Sequence changes in an 86-residue minibinder against a TIGR01244 family sulfur transferase

The target is a TIGR01244 family sulfur transferase from Gammaproteobacteria.

Target sequence: MHKVEEKFFVAGQIFPSDIKSLKEQGFQTIVCNRPNGEEESQPIYEEIEKTCKENDIKCFFIPISPGEIDPAKVFELNSIIQEEKKTLAYCRTGNRSITQWAFANAKDLDAKIILDKCKSAGFDLSNLKEVLLAIKG

Starting binder sequence: GEEEIEELEEEIEELAKELREKLKLIRKKKGPQDFFQFIYLFAGPMIMNNDDDGDEDEEEKVKRKKEVLKMLKALADQMEKALQSQ

Computed backbone of the complex, before any changes:
């Protein structure tokens, strides 16, 4: 699990058995960015959703295929972030989740700040610098 | 080889800077709808350009970087045509 900022974390695949611990750590929201069926051992989102409900964690399904960028999905994540609740977003490795976070914040944060936070979380997104700069204006 | 990848990465970086400058003009001259359309056309190749620690060998990496560059060059042409069509 990788801290991006105080209330936003990214991770690789989580399992239903992880959710109680996440609740105890104070997580209030889980976002699944991984489409169902990418790996045989992968829990389907519906299993994660069920366990989230059992633990009073709000969960969202925003599946992002590798290489995909969709403004509607970026907007949806931004709306979740605006609630300022401790959030974990996950995909296979966390890369797709943190990439969406970067785009969701690109209008409000300088590209250098975004890239530095990503790097501190363990993700080098420097190849996105010019796009992030363009969005910021 | 490794030198070819570095050359491609340099070309991609230089073109990405050029596209950002064209996007400033598009924002001013064409308005926000065209600007957002071109932003997402720009974002896709740059996400594809991101180096992932997957199973990709050197030859596959060269092919991917060449495809990114081709997409960015096509996008540059599209932006230029949009700027000329006022």
């Amino acid at each position: 699990m990788h801290k991006v900022e105080e209330k936003f974390f990214v991770a690789g695949q989580i399992f239903p058995s992880d959710i109680k611990s996440l609740k105890e750590q104070g997580f209030q929201t889980i976002v699944c960015n991984r489409p169902n069926g990418e790996e045989e051992s992968q829990p389907i989102y519906e299993e994660i959703e069920k366990t989230c409900k059992e633990n009073d964690i709000k969960c969202f399904f925003i599946p992002i295929s590798p290489g995909e960028i969709d403004p509607a999905k970026v907007f949806e994540l931004n709306s979740i972030i605006q609630e300022e609740k401790k959030t974990l977003a996950y995909c296979r490795t966390g890369n797709r989740s943190i990439t969406q976070w970067a785009f969701a914040n690109a209008k409000d944060l300088d590209a250098k700040i975004i890239l530095d936070k990503c790097k501190s979380a363990g993700f080098d997104l420097s190849n996105l610098k010019e796009v992030l700069l363009a969005i910021k204006g | 080889g490794e030198e070819e990848i570095e050359e491609l990465e340099e070309e991609i970086e230089e073109l990405a800077k050029e596209l950002r400058e064209k996007l400033k003009l598009i924002r001013k001259k064409k308005g926000p709808q065209d600007f957002f359309q071109f932003i997402y056309l720009f974002a896709g190749p740059m996400i594809m350009n991101n180096d992932d620690d997957g199973d990709e060998d050197e030859e596959e990496k060269v092919k991917r970087k060449k495809e990114v560059l081709k997409m960015l060059k096509a996008l540059a042409d599209q932006m230029e045509k949009a700027l000329q069509s006022q």

Every structure and every binding outcome in this document is computed, a model's prediction and not a measured value.

1. Trial 1 makes three changes to the starting design: I to A at position 47 and N to F at position 49, both near the end of the binder's helix 2, and N to Q at position 50, in the loop that follows. The trio scores below the starting design, which remains the best design so far. I47 had sat against the target's G67, I69, T99 and F103, whereas A47 keeps only T99. N49 loses its backbone hydrogen bond to N127, and F49 has little contact there, although Q50 gains contact with L125 and N127. The smaller A47 probably buries less greasy surface, but the binder also shifts, and the trio cannot show which change matters most.

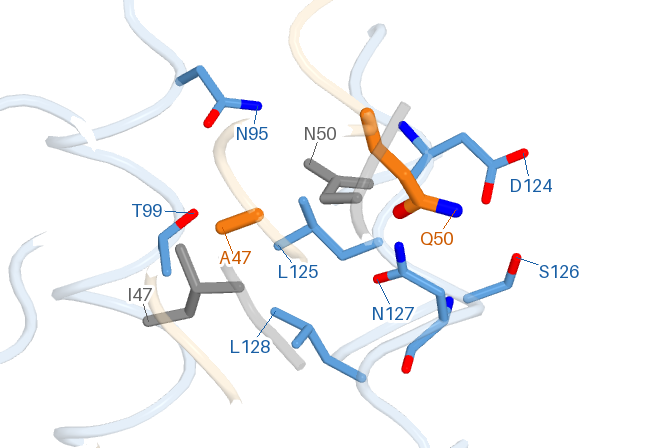
Close-up of I47A and N50Q, with the old side chains in gray, the new ones in orange and the target's N95, T99, D124, L125, S126, N127 and L128 in blue. In every panel, a dashed line is a polar contact in that particular model; the text counts only contacts that most of the models share.

2. Trial 2 takes one of those changes alone, N to F at position 49, the last residue of helix 2. It is inferior by the score, so N49 stays. In the best design so far, N49 touches the target's N127 and also holds it through a backbone hydrogen bond. F49 still touches N127, but the hydrogen bond is gone. A likely reason for the drop is that a large greasy ring is a poor partner for a polar asparagine.

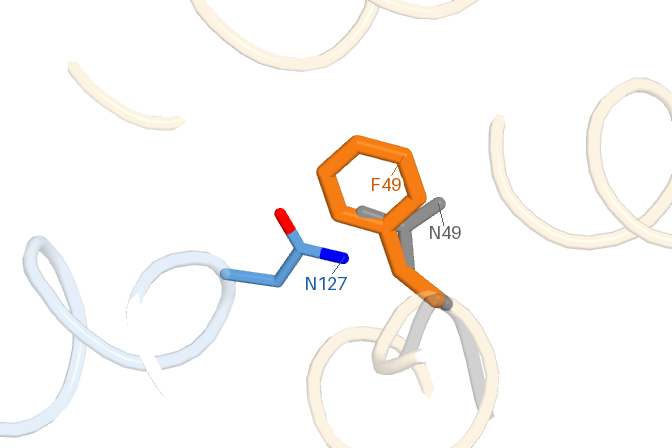
Close-up of N49F, with the target's N127.

3. Trial 3 changes Y to F at position 40, in helix 2, which removes a single hydroxyl group. The change is predicted to be harmless: the score is about level with the best design so far, which is kept. Y40 lies against the target's I69 and P71, and F40 lies against the same two residues. The ring seems to matter more here than the hydroxyl, as would be expected beside two nonpolar side chains.

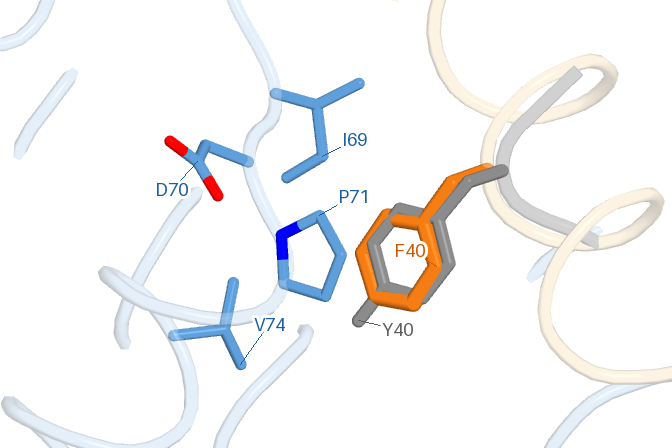
Close-up of Y40F, with the target's I69, D70, P71 and V74.

4. Trial 4 is the reverse kind of change, F to Y at position 42 in helix 2, which adds a hydroxyl group. It scores far below the best design so far and is not kept. F42 had rested on the target's E130 and V131. Y42 keeps V131 and its side chain gains a hydrogen bond to the backbone of N127, but it loses E130. The whole binder shifts, and with that A16, K17 and R20 in helix 1 lose their contacts with E130, including R20's salt bridge. The new hydrogen bond apparently does not repay those losses.

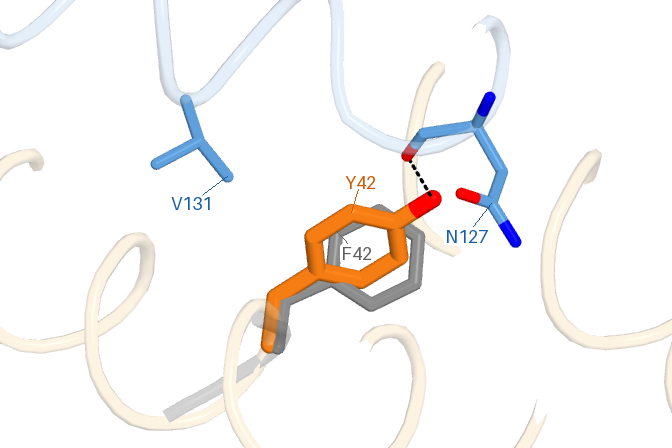
Close-up of F42Y, with the old binder laid onto the new pose and the target's N127 and V131 shown.

5. Trial 5 combines L to F at position 23 and R to F at position 27, both in helix 1, with F to Y at position 42 in helix 2. The combination is predicted to be very harmful, and the best design so far is unchanged. L23 and R27 had only slight contact with the target, at A134 and G137. F23 makes an equally slight contact with E130, and F27 makes none that lasts. Y42 again trades E130 for a hydrogen bond to the backbone of N127, and the binder shifts. Since Y42 alone gave a similarly large drop, the effects of F23 and F27 cannot be read from this trial.

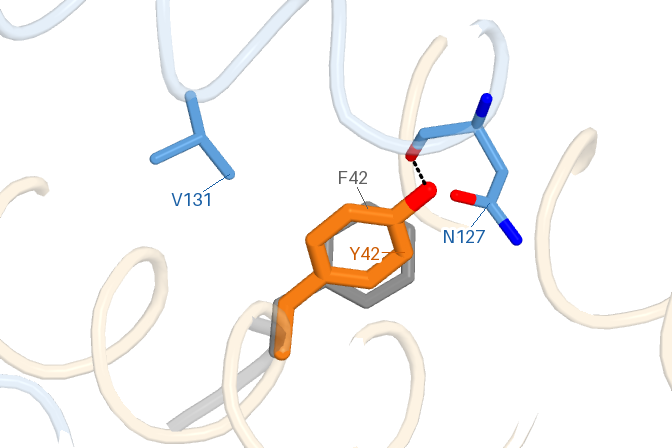
Close-up of F42Y, with the old binder laid onto the new pose and the target's N127 and V131 shown.

6. Trial 6 changes three residues of helix 2: I to F at position 39, G to N at position 44 and N to F at position 49. Together they score below the best design so far, and none is kept. F39 reaches more of the target than I39 did, adding I69 and V131 to A134 and I135. N44 gains a side-chain hydrogen bond to the backbone of G67. F49 even retains the backbone hydrogen bond to N127. Against this, A43 loses F103 and I47 loses T99. The contacts do not settle the result, although F49 was already unfavorable alone.

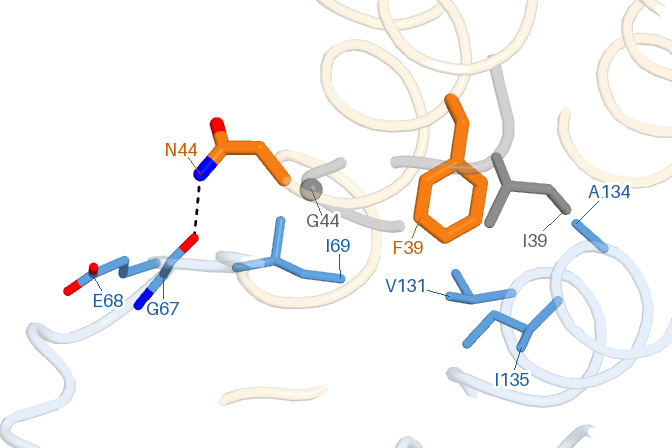
Close-up of I39F and G44N, with the target's G67, E68, I69, V131, A134 and I135.

7. Trial 7 also alters three residues of helix 2: I to V at position 39, F to L at position 42 and M to W at position 46. By the score the result is far inferior to the best design so far, which stays as it was. Before the changes, I39 met the target's A134 and I135, F42 met E130 and V131, and M46 met V131. Afterward the model cannot place the binder reliably, so no new contacts can be described. All six side chains are nonpolar, so a loss of fit is more likely than a loss of polarity, but the trio hides which one is responsible.

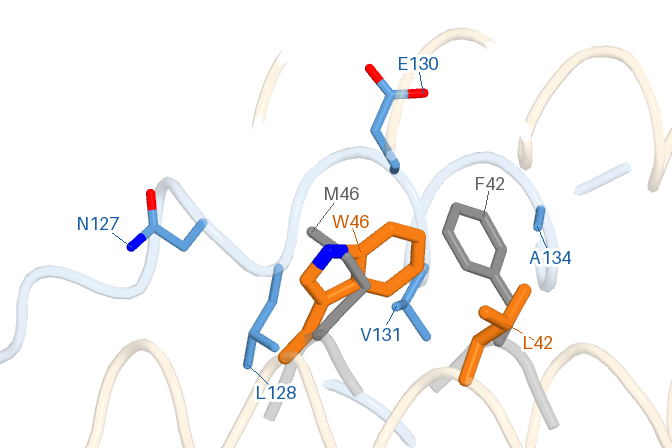
Close-up of M46W and F42L, with the target's N127, L128, E130, V131 and A134.

8. Trial 8 changes D to K at position 77, in helix 3, reversing the charge. The score hardly moves, and the best design so far is retained. Neither D77 nor K77 has a steady contact with the target. The one difference listed at the interface is that F36, in helix 2, now touches K107. A position this far from the target would be expected to tolerate even a reversal of charge.

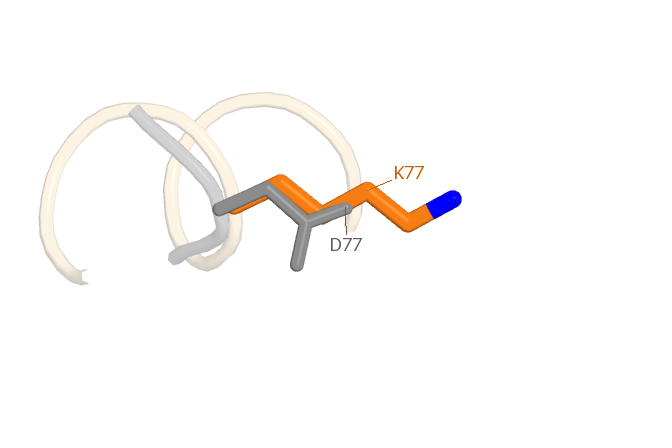
Close-up of D77K, where no target residue is close enough to be drawn.

9. Trial 9 changes R to E at position 20, in helix 1. This reversal of charge is predicted to be harmful, so R20 stays. R20 forms a salt bridge with the target's E130 and also touches L133 and A134. E20 remains next to E130, but now two negative charges face each other, and repulsion between them is the likely reason for the drop. The binder shifts as well: A16 and K17 lose E130, and I39 loses I135, while F35 and F36 gain A134.

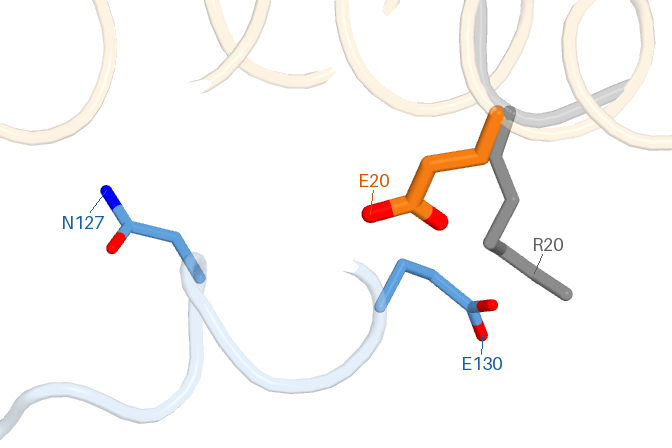
Close-up of R20E, with the old binder laid onto the new pose and the target's N127 and E130 shown.

10. Trial 10 changes M to P at position 46, within helix 2. It falls far below the best design so far, which is kept. M46 had lain against the target's V131. With P46 the model no longer gives a reliable placement, so the contacts cannot explain the result. The general chemistry suggests a cause, since proline tends to disrupt a helix, and helix 2 carries much of this interface.

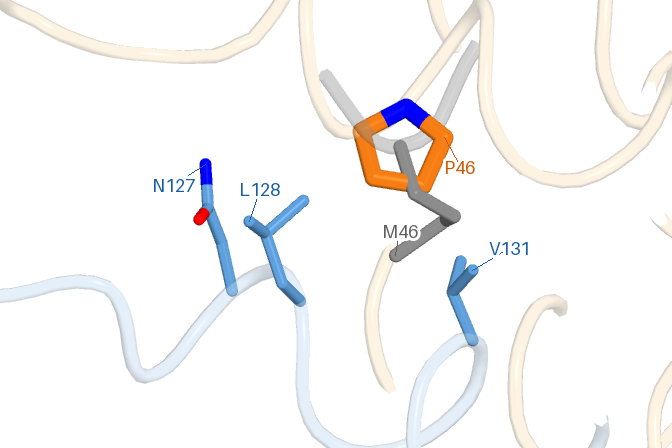
Close-up of M46P, with the target's N127, L128 and V131.

11. Trial 11 returns to position 40 in helix 2 and changes Y to D. This one is predicted to be very harmful, and Y40 remains. Y40 covers the target's I69 and P71, while D40 is left with P71 alone. Aspartate is small and charged, so it probably cannot replace the lost ring beside nonpolar residues. The contrast with F40, which changed almost nothing, supports that reading.

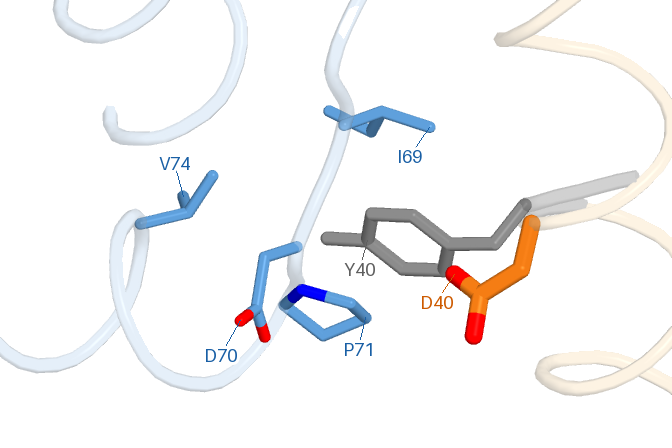
Close-up of Y40D, with the target's I69, D70, P71 and V74.

12. Trial 12 changes I to Y at position 39, in helix 2. It scores above the best design so far and replaces it, so Y39 is carried forward. I39 had touched the target's A134 and I135. Y39 keeps both, adds F103 and V131, and forms a side-chain hydrogen bond to the backbone of V131. Elsewhere, R27 gains a hydrogen bond to the backbone of I135, F35 reaches I135 and F36 reaches K107. The larger side chain, with both a ring and a polar group, probably accounts for part of the gain.

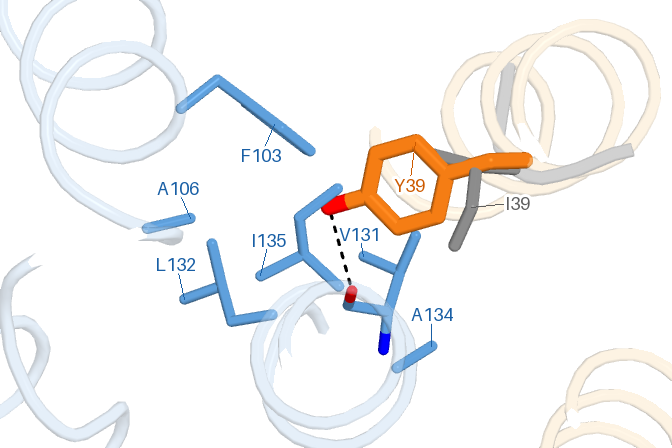
Close-up of I39Y, with the target's F103, A106, V131, L132, A134 and I135.

13. Trial 13 is made on the design with Y39. It changes K to E at position 17 in helix 1, N to F at position 49 at the end of helix 2, and N to Q at position 50 in the loop. The three together score far below the best design so far, and none is kept. K17 had rested on the target's E130, and N49 had held N127 through a backbone hydrogen bond. The new binder has no dependable placement, so its contacts say nothing. E17 would bring negative charge toward E130, a plausible handicap, but its share cannot be separated from that of F49 or Q50.

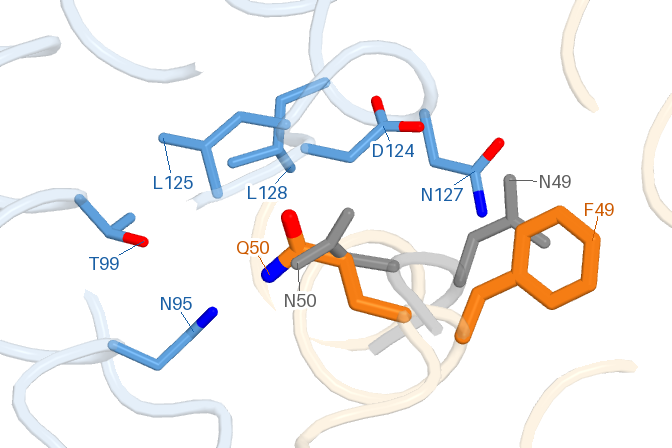
Close-up of N50Q and N49F, with the target's N95, T99, D124, L125, N127 and L128.

14. Trial 14 changes Y to W at position 40, in helix 2. The result is roughly level by the score, so the best design so far keeps Y40. Y40 touches the target's I69 and P71. W40 touches both and also reaches V74 and F103. The larger ring fits this nonpolar patch, yet the added contact brings no clear predicted gain, and the contacts do not show why.

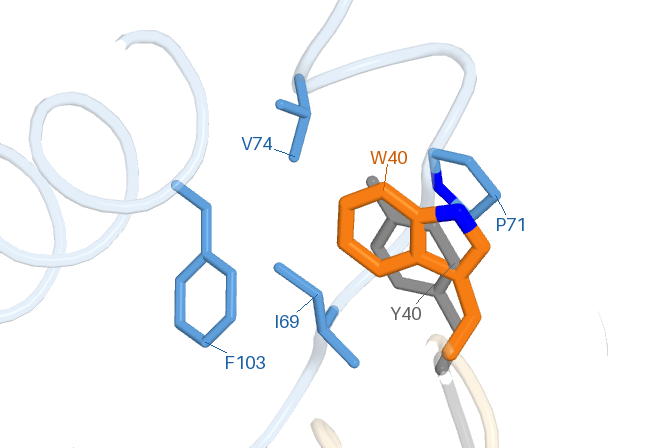
Close-up of Y40W, with the target's I69, P71, V74 and F103.

15. Trial 15 changes E to M at position 13, in helix 1. It is predicted to be harmless but no improvement, and E13 stays. E13 has no steady contact with the target, whereas M13 lies against N127. A nonpolar side chain on a polar asparagine may add little, which would fit the flat score.

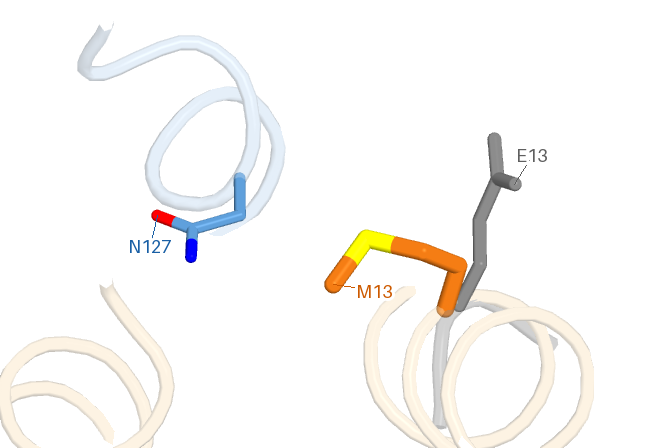
Close-up of E13M, with the target's N127.

16. Trial 16 repeats the change F to Y at position 42 in helix 2, this time with Y39 present. Once more it is far inferior by the score, and F42 is retained. Y42 again gains a side-chain hydrogen bond to the backbone of the target's N127 and gives up E130. The binder shifts, costing A16, K17 and R20 their contacts with E130, though K24 and Y39 now touch that residue. The added polar group appears no better suited to this position with Y39 than with I39.

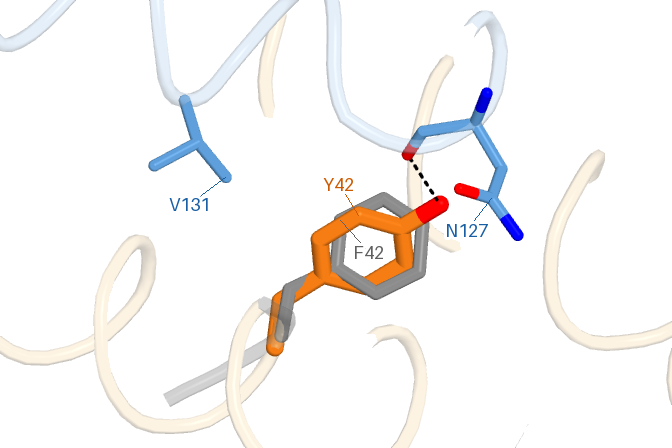
Close-up of F42Y, with the old binder laid onto the new pose and the target's N127 and V131 shown.

17. Trial 17 joins Y to W at position 40 and M to K at position 48, both in helix 2, with N to Q at position 50 in the loop. The set is superior by the score and becomes the best design so far, so W40, K48 and Q50 are carried forward with Y39. W40 again spans the target's I69, P71, V74 and F103. Position 48 has no steady contact before or after. Q50 settles on L128, where N50 had only slight contacts nearby, and F42 gains A134. W40 alone made no clear difference, so the gain may come from K48, Q50 or the combination.

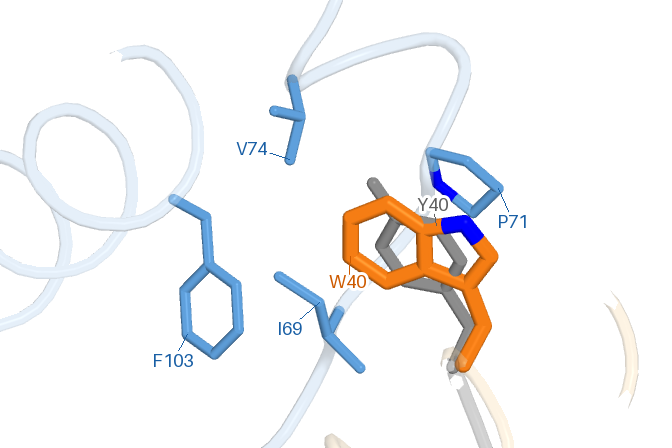
Close-up of Y40W, with the target's I69, P71, V74 and F103.

18. Trial 18 changes K to E at position 24 in helix 1, and F to M at position 35 and F to Y at position 36 in helix 2. The trio is predicted to be harmful, and none of it is kept. K24 had lain against the target's G137, and both F35 and F36 against I135. E24 has little contact, M35 has none that is steady, and Y36 moves to P71. R27 loses its hydrogen bond to the backbone of I135, and Y39 loses both F103 and its own hydrogen bond to the backbone of V131. Weaker contact around I135 is a likely cause, but the three changes are not separated.

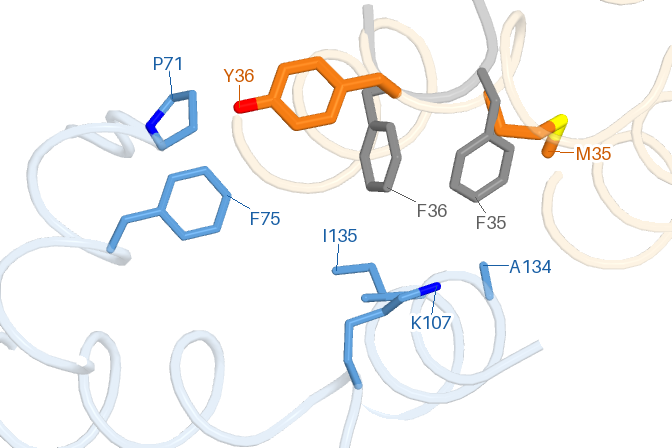
Close-up of F36Y and F35M, with the target's P71, F75, K107, A134 and I135.

The best design overall is the one from trial 17. It differs from the start by Y39, W40, K48 and Q50, and it scores above it.

Final binder sequence: GEEEIEELEEEIEELAKELREKLKLIRKKKGPQDFFQFYWLFAGPMIKNQDDDGDEDEEEKVKRKKEVLKMLKALADQMEKALQSQ

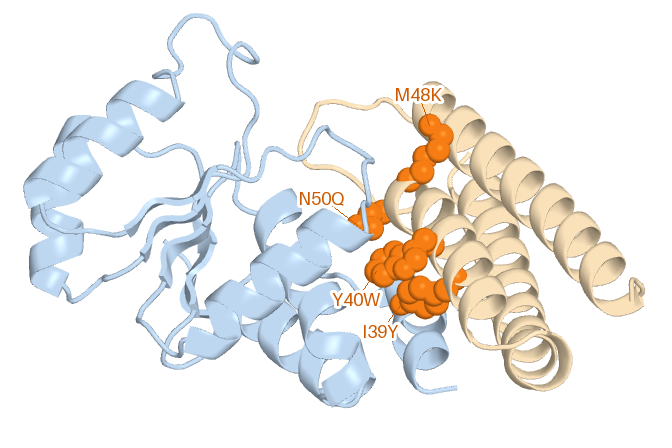
The whole final complex, with the target in pale blue, the binder in pale orange and the side chains that differ from the start as orange spheres.

What this target wants from a binder

The predictions favor a helix that presents nonpolar, mostly aromatic side chains to the target, flanked by a second helix with positive charge. Position 42 needs phenylalanine against E130, V131 and A134: tyrosine was much worse on two backgrounds, and leucine failed in a combination. Position 40 wants an aromatic ring over I69 and P71. Tyrosine, phenylalanine and tryptophan score alike there, while aspartate does badly. At position 39, tyrosine is the one change that helped alone; phenylalanine and valine were tried only in losing combinations.

M46 rests on V131, and proline should be avoided there. I47 fills the space among G67, I69, T99 and F103, but its value was never tested alone. At position 49, asparagine is favored over phenylalanine, which lost alone and in every combination.

In helix 1, position 20 needs a positive charge facing the target's E130. Lysine at 17 probably suits the same residue, though glutamate there was tried only with other changes. K24, F35 and F36 look worth keeping for their contacts with G137 and I135, with the same doubt. D53 pairs with the target's R92 in the final model, but no trial tests it.

Positions 13 and 77 tolerate change without clear benefit. K48 and Q50 belong to a winning set, but their separate effects are unknown. Overall, the predictions advise against negative charge near E130, against a tyrosine hydroxyl at position 42, and against assuming that one more contact or hydrogen bond means stronger predicted binding.